# Fitting a helical minibinder to a major capsid protein

The binder covers a patch of the major capsid protein built around a helix with exposed hydrophobic side chains. A short strand and a loop extend the patch, and charged residues line its edges.

Target sequence: MHVVLRPSPSRIHRYRVTLPGKRQIDFGSTLSEAYVDHKDPVRMRMELHVRGAVIPESVRNEMDPHEIHREMLSVDRSVKYDWESELSADYWDRWLLQSYPTVEQAKLYMTMRKGILFMPFEDGFFYCDRLY

Starting binder, 63 residues in three helices: MIEELVEQIVDLWAEMVNLDGVEQIKKDFVEEAKKDKEITEKKLKKALKEKKKIVKAWKKKNQ

Folding the sequences together gives this model.
């Protein structure tokens, strides 16, 4: 699936993603830090837990930050939010902002694991829905 | 091979975006791809093919 990612025009959201069929989703809070900002796997696990992440006991008890990062990638369900549908803002927050310590690594992950293809965004005119 | 496909995808990404620590990013994602059964050679080949098309179209438009 091809998407365009840009800064959100909304002051309270970080990003806007444009999906095929020109659907637009604003996501990410400008009022708090995400994993891409603080880069702390322990904090990321705790904040996702607060968001209802279904975390296996072994992953909840993991103490090695590197293993926490890796193991949390398999945590793909929440009892509260939809992390499965690309039509959900919570999907983009979970996978772009809360999966890796940088946005560019998260993009790579989403490309390899989820088949999301990020088109280049540039100032001026841009056509994402024609590239297939 | 999974390793080669991952490295090629990272290199293609780096053509469009300035990436810090490209070699470490390759190592980390190769390790992840080997461990994740949902990341397959077939999926990686498809992602690589589609990314090549995107990069080619982007370069043509910007020349």
């Amino acid at each position: 699936m091809h998407v365009v990612l840009r800064p959100s025009p909304s002051r309270i959201h970080r990003y806007r993603v444009t999906l095929p069929g020109k659907r637009q989703i604003d996501f990410g809070s400008t009022l708090s830090e995400a994993y891409v900002d603080h880069k702390d796997p322990v904090r990321m696990r705790m904040e996702l837990h607060v968001r209802g992440a279904v975390i296996p006991e072994s992953v909840r008890n993991e103490m090695d930050p590197h293993e926490i990062h890796r193991e949390m990638l398999s945590v793909d369900r929440s009892v509260k939010y939809d992390w499965e549908s690309e039509l959900s803002a919570d999907y983009w927050d979970r996978w772009l902002l809360q999966s890796y310590p940088t946005v560019e690594q998260a993009k790579l992950y989403m490309t390899m694991r989820k088949g999301i293809l990020f088109m280049p965004f540039e100032d001026g005119f841009f056509y994402c829905d024609r590239l297939y | 091979m999974i390793e080669e496909l991952v490295e090629q995808i990272v290199d293609l990404w780096a053509e469009m975006v300035n990436l810090d620590g490209v070699e470490q990013i390759k190592k980390d994602f190769v390790e992840e791809a080997k461990k994740d059964k949902e990341i397959t050679e077939k999926k990686l080949k498809k992602a690589l093919k589609e990314k090549k098309k995107i990069v080619k179209a982007w370069k043509k438009k910007n020349q």

The target helix presents L108 and M112, flanked by E104 and R113, and the target chain continues through L117 and F118 to P120. The structures and binding effects described here may be plausible, but all are computed and none is measured.

Each variant is made from and compared with the reference, the best design so far, which at first is the starting binder. Mutations always refer to the binder.

## The central helix and its flanks

What happens with F29I/I54V? Binder F29, in helix 2, lies against target Y100, Q105, L108, Y109 and M112, while binder I54, in helix 3, meets target H2, L117 and M119.

Prediction: Binding is essentially unchanged, and the reference stays. The binder shifts, with I29 keeping target Y109 and M112 and V54 moving to target P120. New contacts from binder L19, D20 and I25 may compensate for the missing ring.

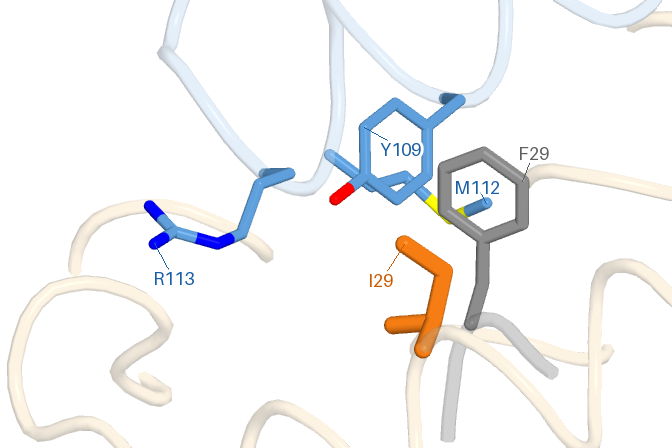
F29I is shown with the old binder laid onto the new pose, the old side chain gray, the new one orange and target Y109, M112 and R113 blue. Throughout, dashed lines are the polar contacts of just the one model drawn; the text counts only contacts that most of the models share.

How does L19M/L44Y fare? Binder L19 sits in a loop against target E104, and binder L44 reaches from helix 3 to target M112.

Prediction: A loss of binding is expected, and the variant has no reliable placement on the target. Tyrosine may be too bulky beside target M112, although either mutation could be responsible.

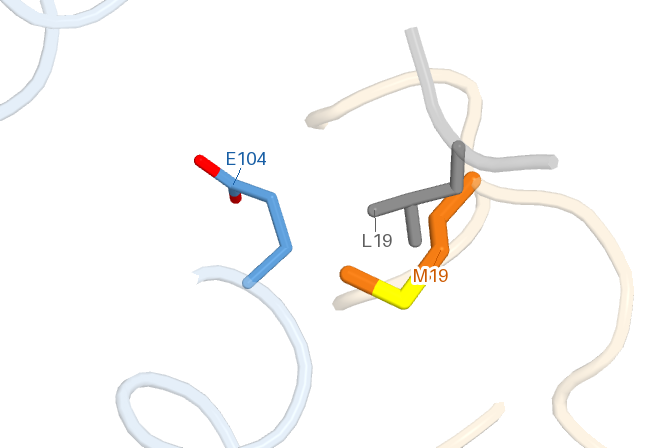
L19M is shown beside target E104.

What follows from I25Y/E50D? In helix 2, binder I25 grazes target L108; in helix 3, binder E50 rests on target L117.

Prediction: The pair brings a computed loss, leaving the binding geometry uncertain. A ring at position 25 might crowd the interface, or the shorter aspartate might fall short of the target strand.

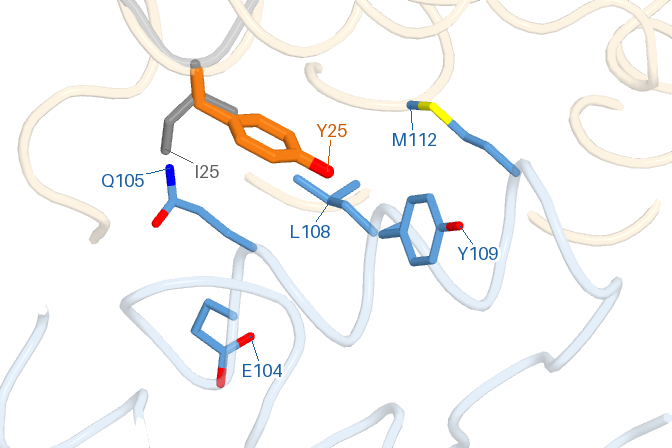
I25Y is laid onto the reference pose near target E104, Q105, L108, Y109 and M112.

What does V6I/N62E do? Binder V6, in helix 1, touches target M112, whereas binder N62, in helix 3, has no lasting partner.

Prediction: This is a predicted loss, with no dependable model of the complex. Space beside target M112 may be tight, but the added charge at position 62 cannot be excluded.

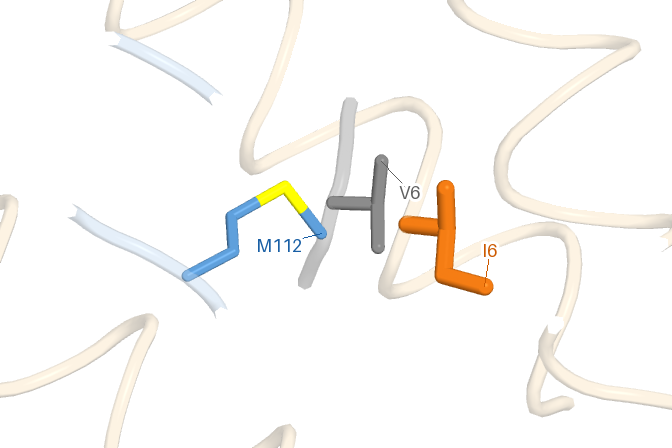
V6I is shown beside target M112.

How does W13Q/E32Q compare? Binder W13, in helix 1, hydrogen-bonds to target E104 and lies against K107, L108 and F118. Binder E32, in helix 2, only brushes target R70, L73 and Y100.

Prediction: Modelled binding shows a loss, and no clear arrangement emerges. Glutamine can donate a hydrogen bond but lacks tryptophan's broad nonpolar face, which may matter here.

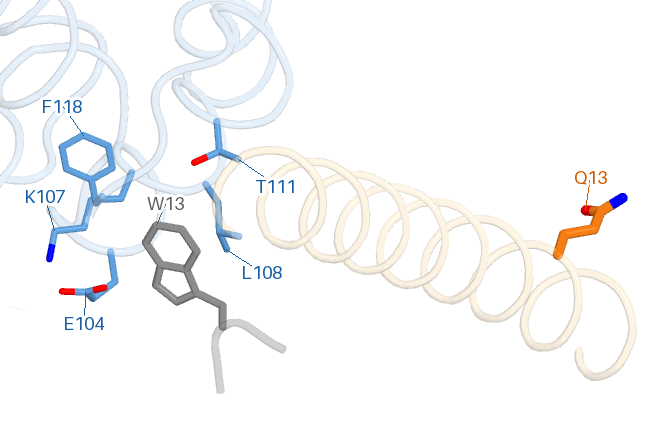
W13Q is laid onto the reference pose near target E104, K107, L108, T111 and F118.

What about I39K/K61G? Binder I39, in a loop, leans on target R113, and binder K61, in helix 3, makes no consistent contact.

Prediction: A loss is computed, with the binder's position unresolved. Lysine could be repelled by target R113, and glycine could fray the end of the binder's helix.

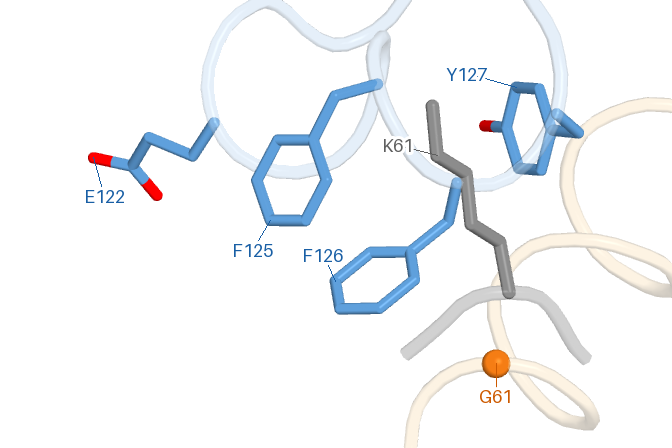
K61G is shown with target E122, F125, F126 and Y127.

What is the effect of W13E/E32M? Binder W13 spans target E104, K107, L108 and F118, while binder E32 skims target R70, L73 and Y100.

Prediction: The result is a predicted loss without a convincing pose. Glutamate at position 13 would remove the ring and put a negative charge near target E104, possibly masking whatever methionine does.

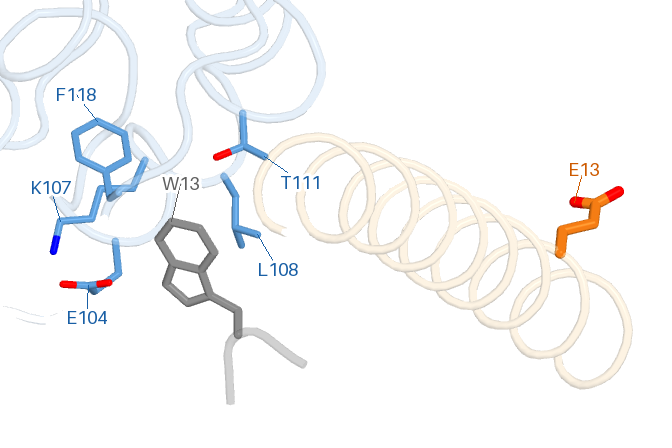
W13E is laid onto the reference pose near target E104, K107, L108, T111 and F118.

## The strand, the loop and the charged edges

How does D28P/I54V turn out? Binder D28, in helix 2, lightly touches target Q105, and binder I54 covers target H2, L117 and M119.

Prediction: Binding suffers a modelled loss, and the complex is poorly defined. Because I54V was tolerated alongside F29I, suspicion falls on proline, which lacks the backbone hydrogen needed for regular helical bonding.

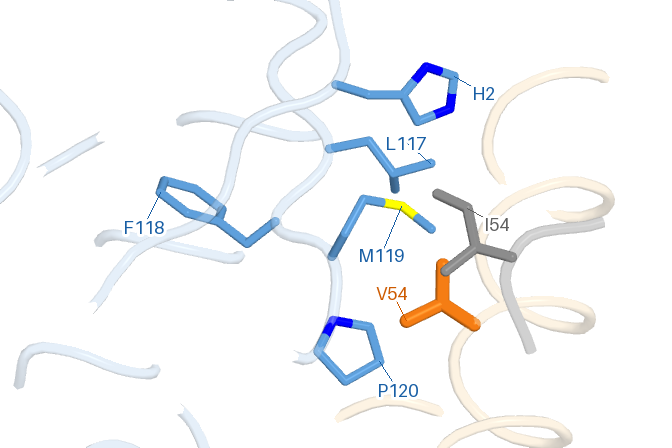
I54V is shown with target H2, L117, F118, M119 and P120.

What comes of D36Y/W58L? Binder D36, in a loop, forms a salt bridge with target R113, and binder W58, in helix 3, just reaches target P120.

Prediction: A loss is expected, with no trustworthy placement. Removing the charge that pairs with target R113 is a plausible cause, though losing the aromatic ring at position 58 may contribute.

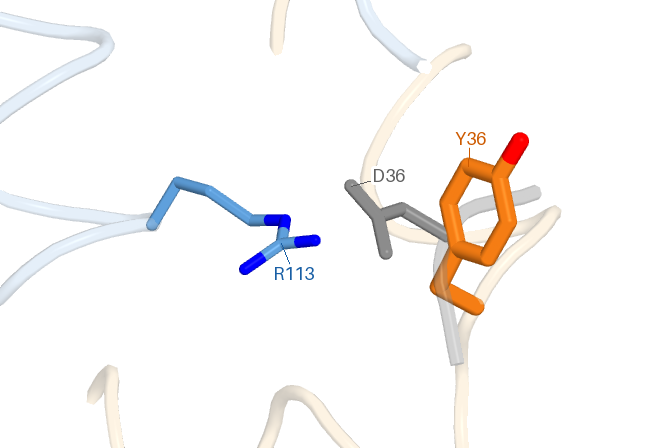
D36Y is laid onto the reference pose beside target R113.

What happens with W58F/K61R? Both sit in binder helix 3, where W58 grazes target P120 and K61 has no regular partner.

Prediction: A large gain in binding is computed, and this variant becomes the reference. Binder F58 settles against target P120, binder R61 forms a salt bridge with target E122, and binder K35 hydrogen-bonds to the backbone of target R70. Contacts lapse between binder I9, W13 and I54 and target M112, F118 and H2, respectively.

The smaller ring may fit the proline better, while arginine offers a broad charged group to an acidic loop. Their separate contributions are unknown.

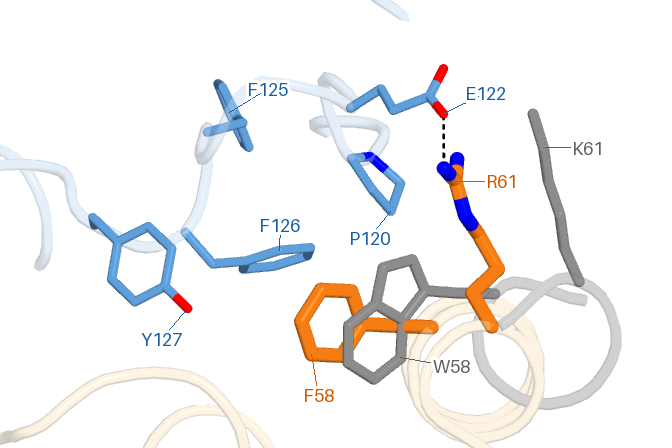
K61R and W58F are shown with target P120, E122, F125, F126 and Y127.

## Across the centre and rim

What does W13H/I39D do? Binder W13 now hydrogen-bonds to target E104 and touches K107 and L108, while binder I39 adjoins target R113.

Prediction: The predicted loss is large, and no credible pose remains. Histidine may cover too little of the target helix. Aspartate could in principle pair with target R113, but it gives up isoleucine's nonpolar contact.

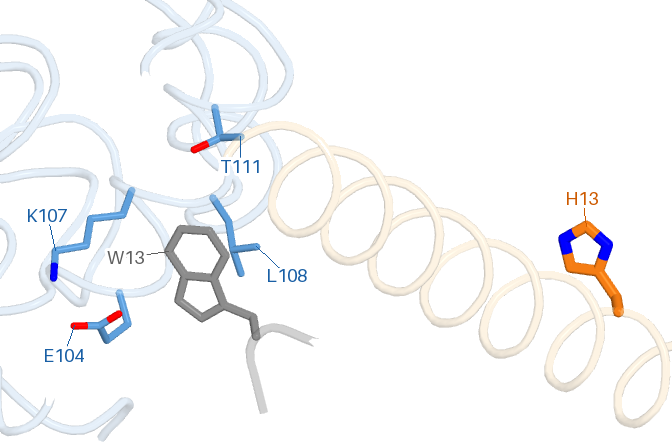
W13H is laid onto the reference pose near target E104, K107, L108 and T111.

How does N18D/F29N fare? Binder N18, in a loop, has no stable contact, whereas binder F29 nestles among target Y100, Q105, L108, Y109 and M112.

Prediction: Computed binding takes a large loss, with the interface unresolved. Isoleucine was tolerated at position 29 in an earlier pair, so the likely problem is a small polar side chain in mostly hydrophobic surroundings. An effect of N18D remains possible.

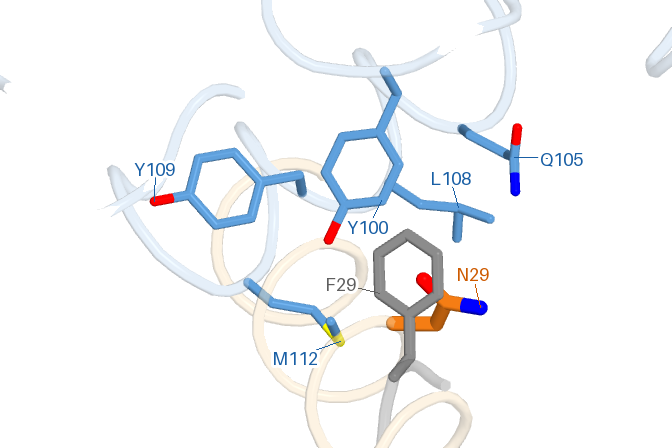
F29N is laid onto the reference pose near target Y100, Q105, L108, Y109 and M112.

What follows from L19M/R61A? Binder L19 touches target E104, and binder R61 pairs with target E122.

Prediction: A large loss is expected, and the binder cannot be placed with confidence. Alanine cannot keep the salt bridge, but L19M also appeared in an earlier loss, so this does not isolate arginine's role.

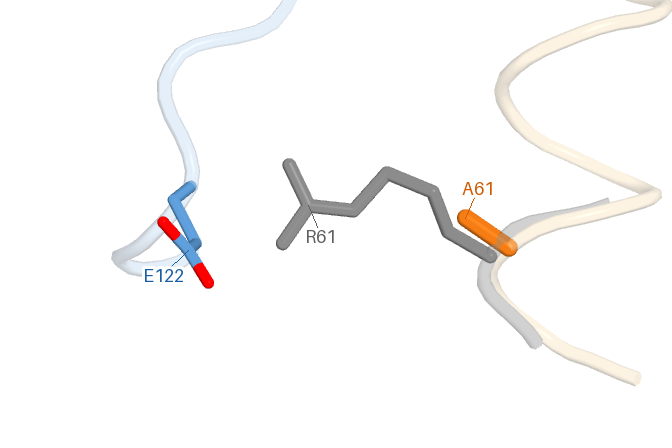
R61A is laid onto the reference pose beside target E122.

What about E32D/E38S? In this reference, binder E32 rests against target L73, and binder E38, in a loop, lies along target R113.

Prediction: The pair gives a large modelled loss and no settled geometry. Both side chains become shorter and may no longer reach their partners; aspartate also suits helices less well than glutamate.

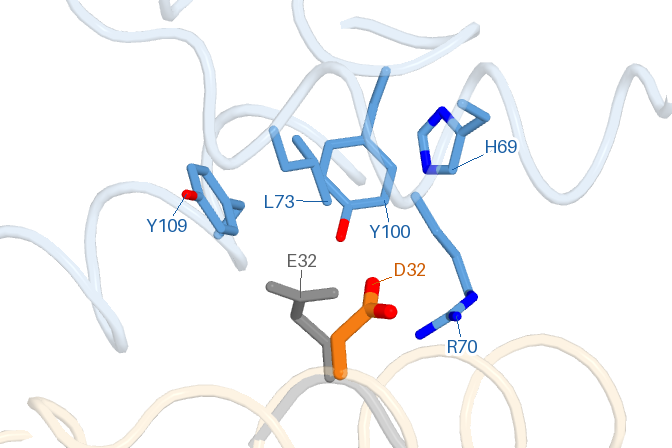
E32D is laid onto the reference pose near target H69, R70, L73, Y100 and Y109.

How does M16I/E32I compare? Binder M16, in helix 1, has no persistent contact in this reference, while binder E32 meets target L73.

Prediction: A gain is predicted, and both mutations join W58F/K61R in the new reference. Binder I16 reaches target P120, and binder I32 lies against target R70 and L73. Binder I25 picks up target Q105, and binder I54 adds target H2 and L117. Binder W13 loses touch with target K107, and binder K35 gives up its hydrogen bond.

Isoleucine may suit the nonpolar surfaces of proline, leucine and the arginine stem, although neither mutation can be credited alone.

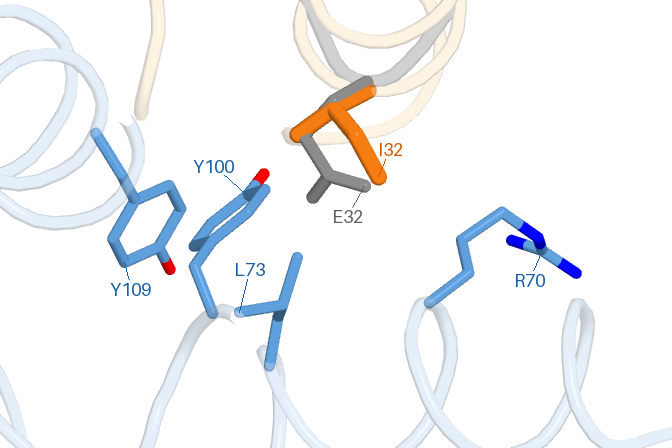
E32I is shown with target R70, L73, Y100 and Y109.

## The central helix and the target's C-terminal region

What is the effect of W13H/A57E? Binder W13 hydrogen-bonds to target E104 and covers L108, while binder A57, in helix 3, brushes target L131.

Prediction: There is a large computed loss, without a reliable pose. Shrinking the ring at position 13 seems the likelier cause, but this pair alone cannot rule out the new glutamate.

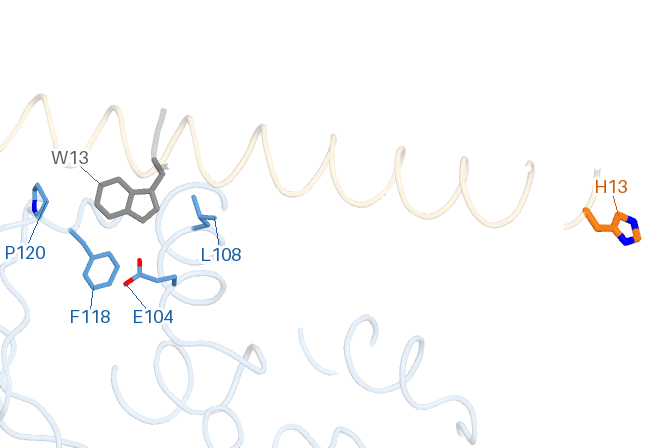
W13H is laid onto the reference pose near target E104, L108, F118 and P120.

What comes of W13H/K53A? Binder W13 engages target E104 and L108, and binder K53, in helix 3, has no steady partner.

Prediction: Modelled binding shows a large loss, and the placement is uncertain. The recurrence with a different companion suggests that histidine cannot supply tryptophan's reach and surface.

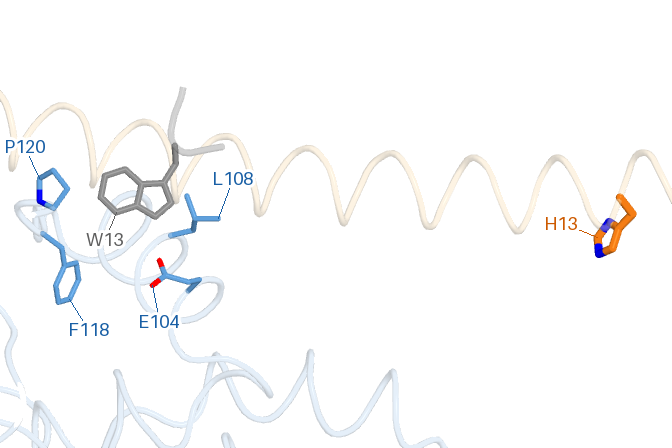
W13H is overlaid on the reference pose with target E104, L108, F118 and P120.

How does K53A/A57E turn out? Binder K53 makes no regular contact, and binder A57 only grazes target L131.

Prediction: Expected binding holds about level, so the reference is kept. Binder A53 brushes target Y127, binder E57 meets target F121, and binder D36 adds a close contact with target R113. Since these mutations are tolerated together, W13H probably drove the two preceding losses.

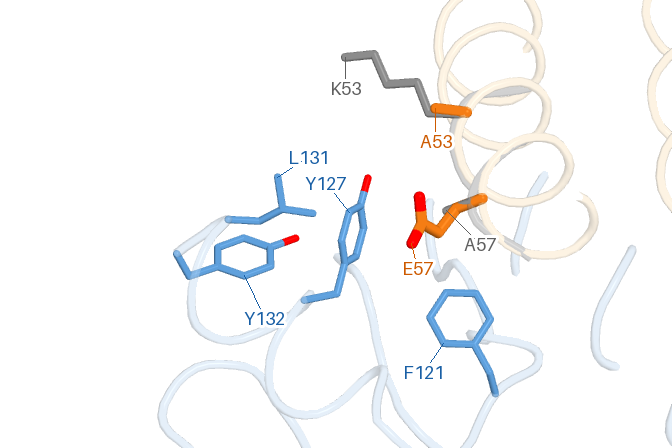
A57E and K53A are shown with target F121, Y127, L131 and Y132.

What happens with I2K/W13H? Binder I2, early in helix 1, has no lasting target contact, while binder W13 meets target E104 and L108.

Prediction: A large loss is computed, with no well-defined complex. Lysine might disturb the binder's own fold, but the result matches every other variant containing W13H.

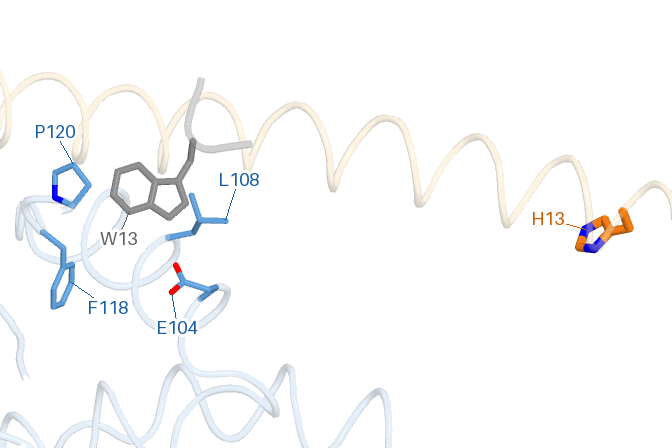
W13H is superimposed on the reference pose beside target E104, L108, F118 and P120.

## The interface as a whole

The best design carries M16I/E32I/W58F/K61R, with a large predicted gain over the start and a confidently modelled interface.

Final sequence: MIEELVEQIVDLWAEIVNLDGVEQIKKDFVEIAKKDKEITEKKLKKALKEKKKIVKAFKKRNQ

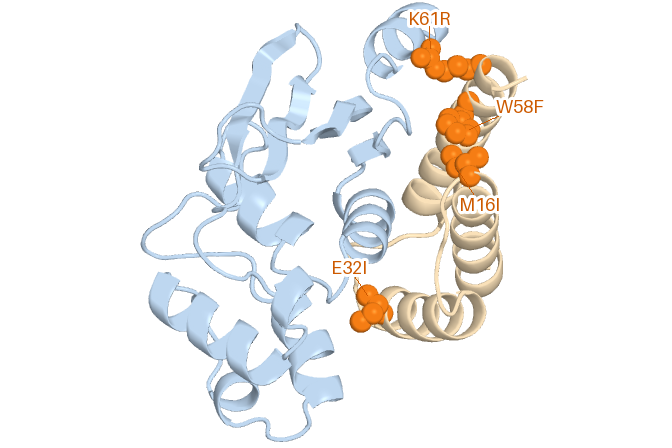
The final complex shows the target in pale blue, the binder in pale orange and side chains that differ from the start as orange spheres.

At the centre, the predictions favor tryptophan at binder position 13, where it covers target L108 and hydrogen-bonds to target E104. Every variant replacing it loses predicted binding. Binder position 29 appears to need a hydrophobic side chain against target Y109 and M112, with binder V6, I9 and L44 also gathered around that methionine.

Toward the edges, the predictions favor nonpolar contacts: binder I16, I54 and F58 around target P120, and binder I32 against target R70 and L73. They also favor opposite charges, with binder D36 facing target R113 and binder R61 facing the acidic loop. That arginine pairs with target E122 when introduced and with target D123 in the final model, so its exact partner is uncertain.

Because the mutations come in pairs, most single-position preferences remain inferences. The predictions argue against smaller polar replacements at binder positions 13 and 29, proline within helix 2, and very short side chains at position 61. They also favor preserving the binder's D36, E38 and I39 around target R113.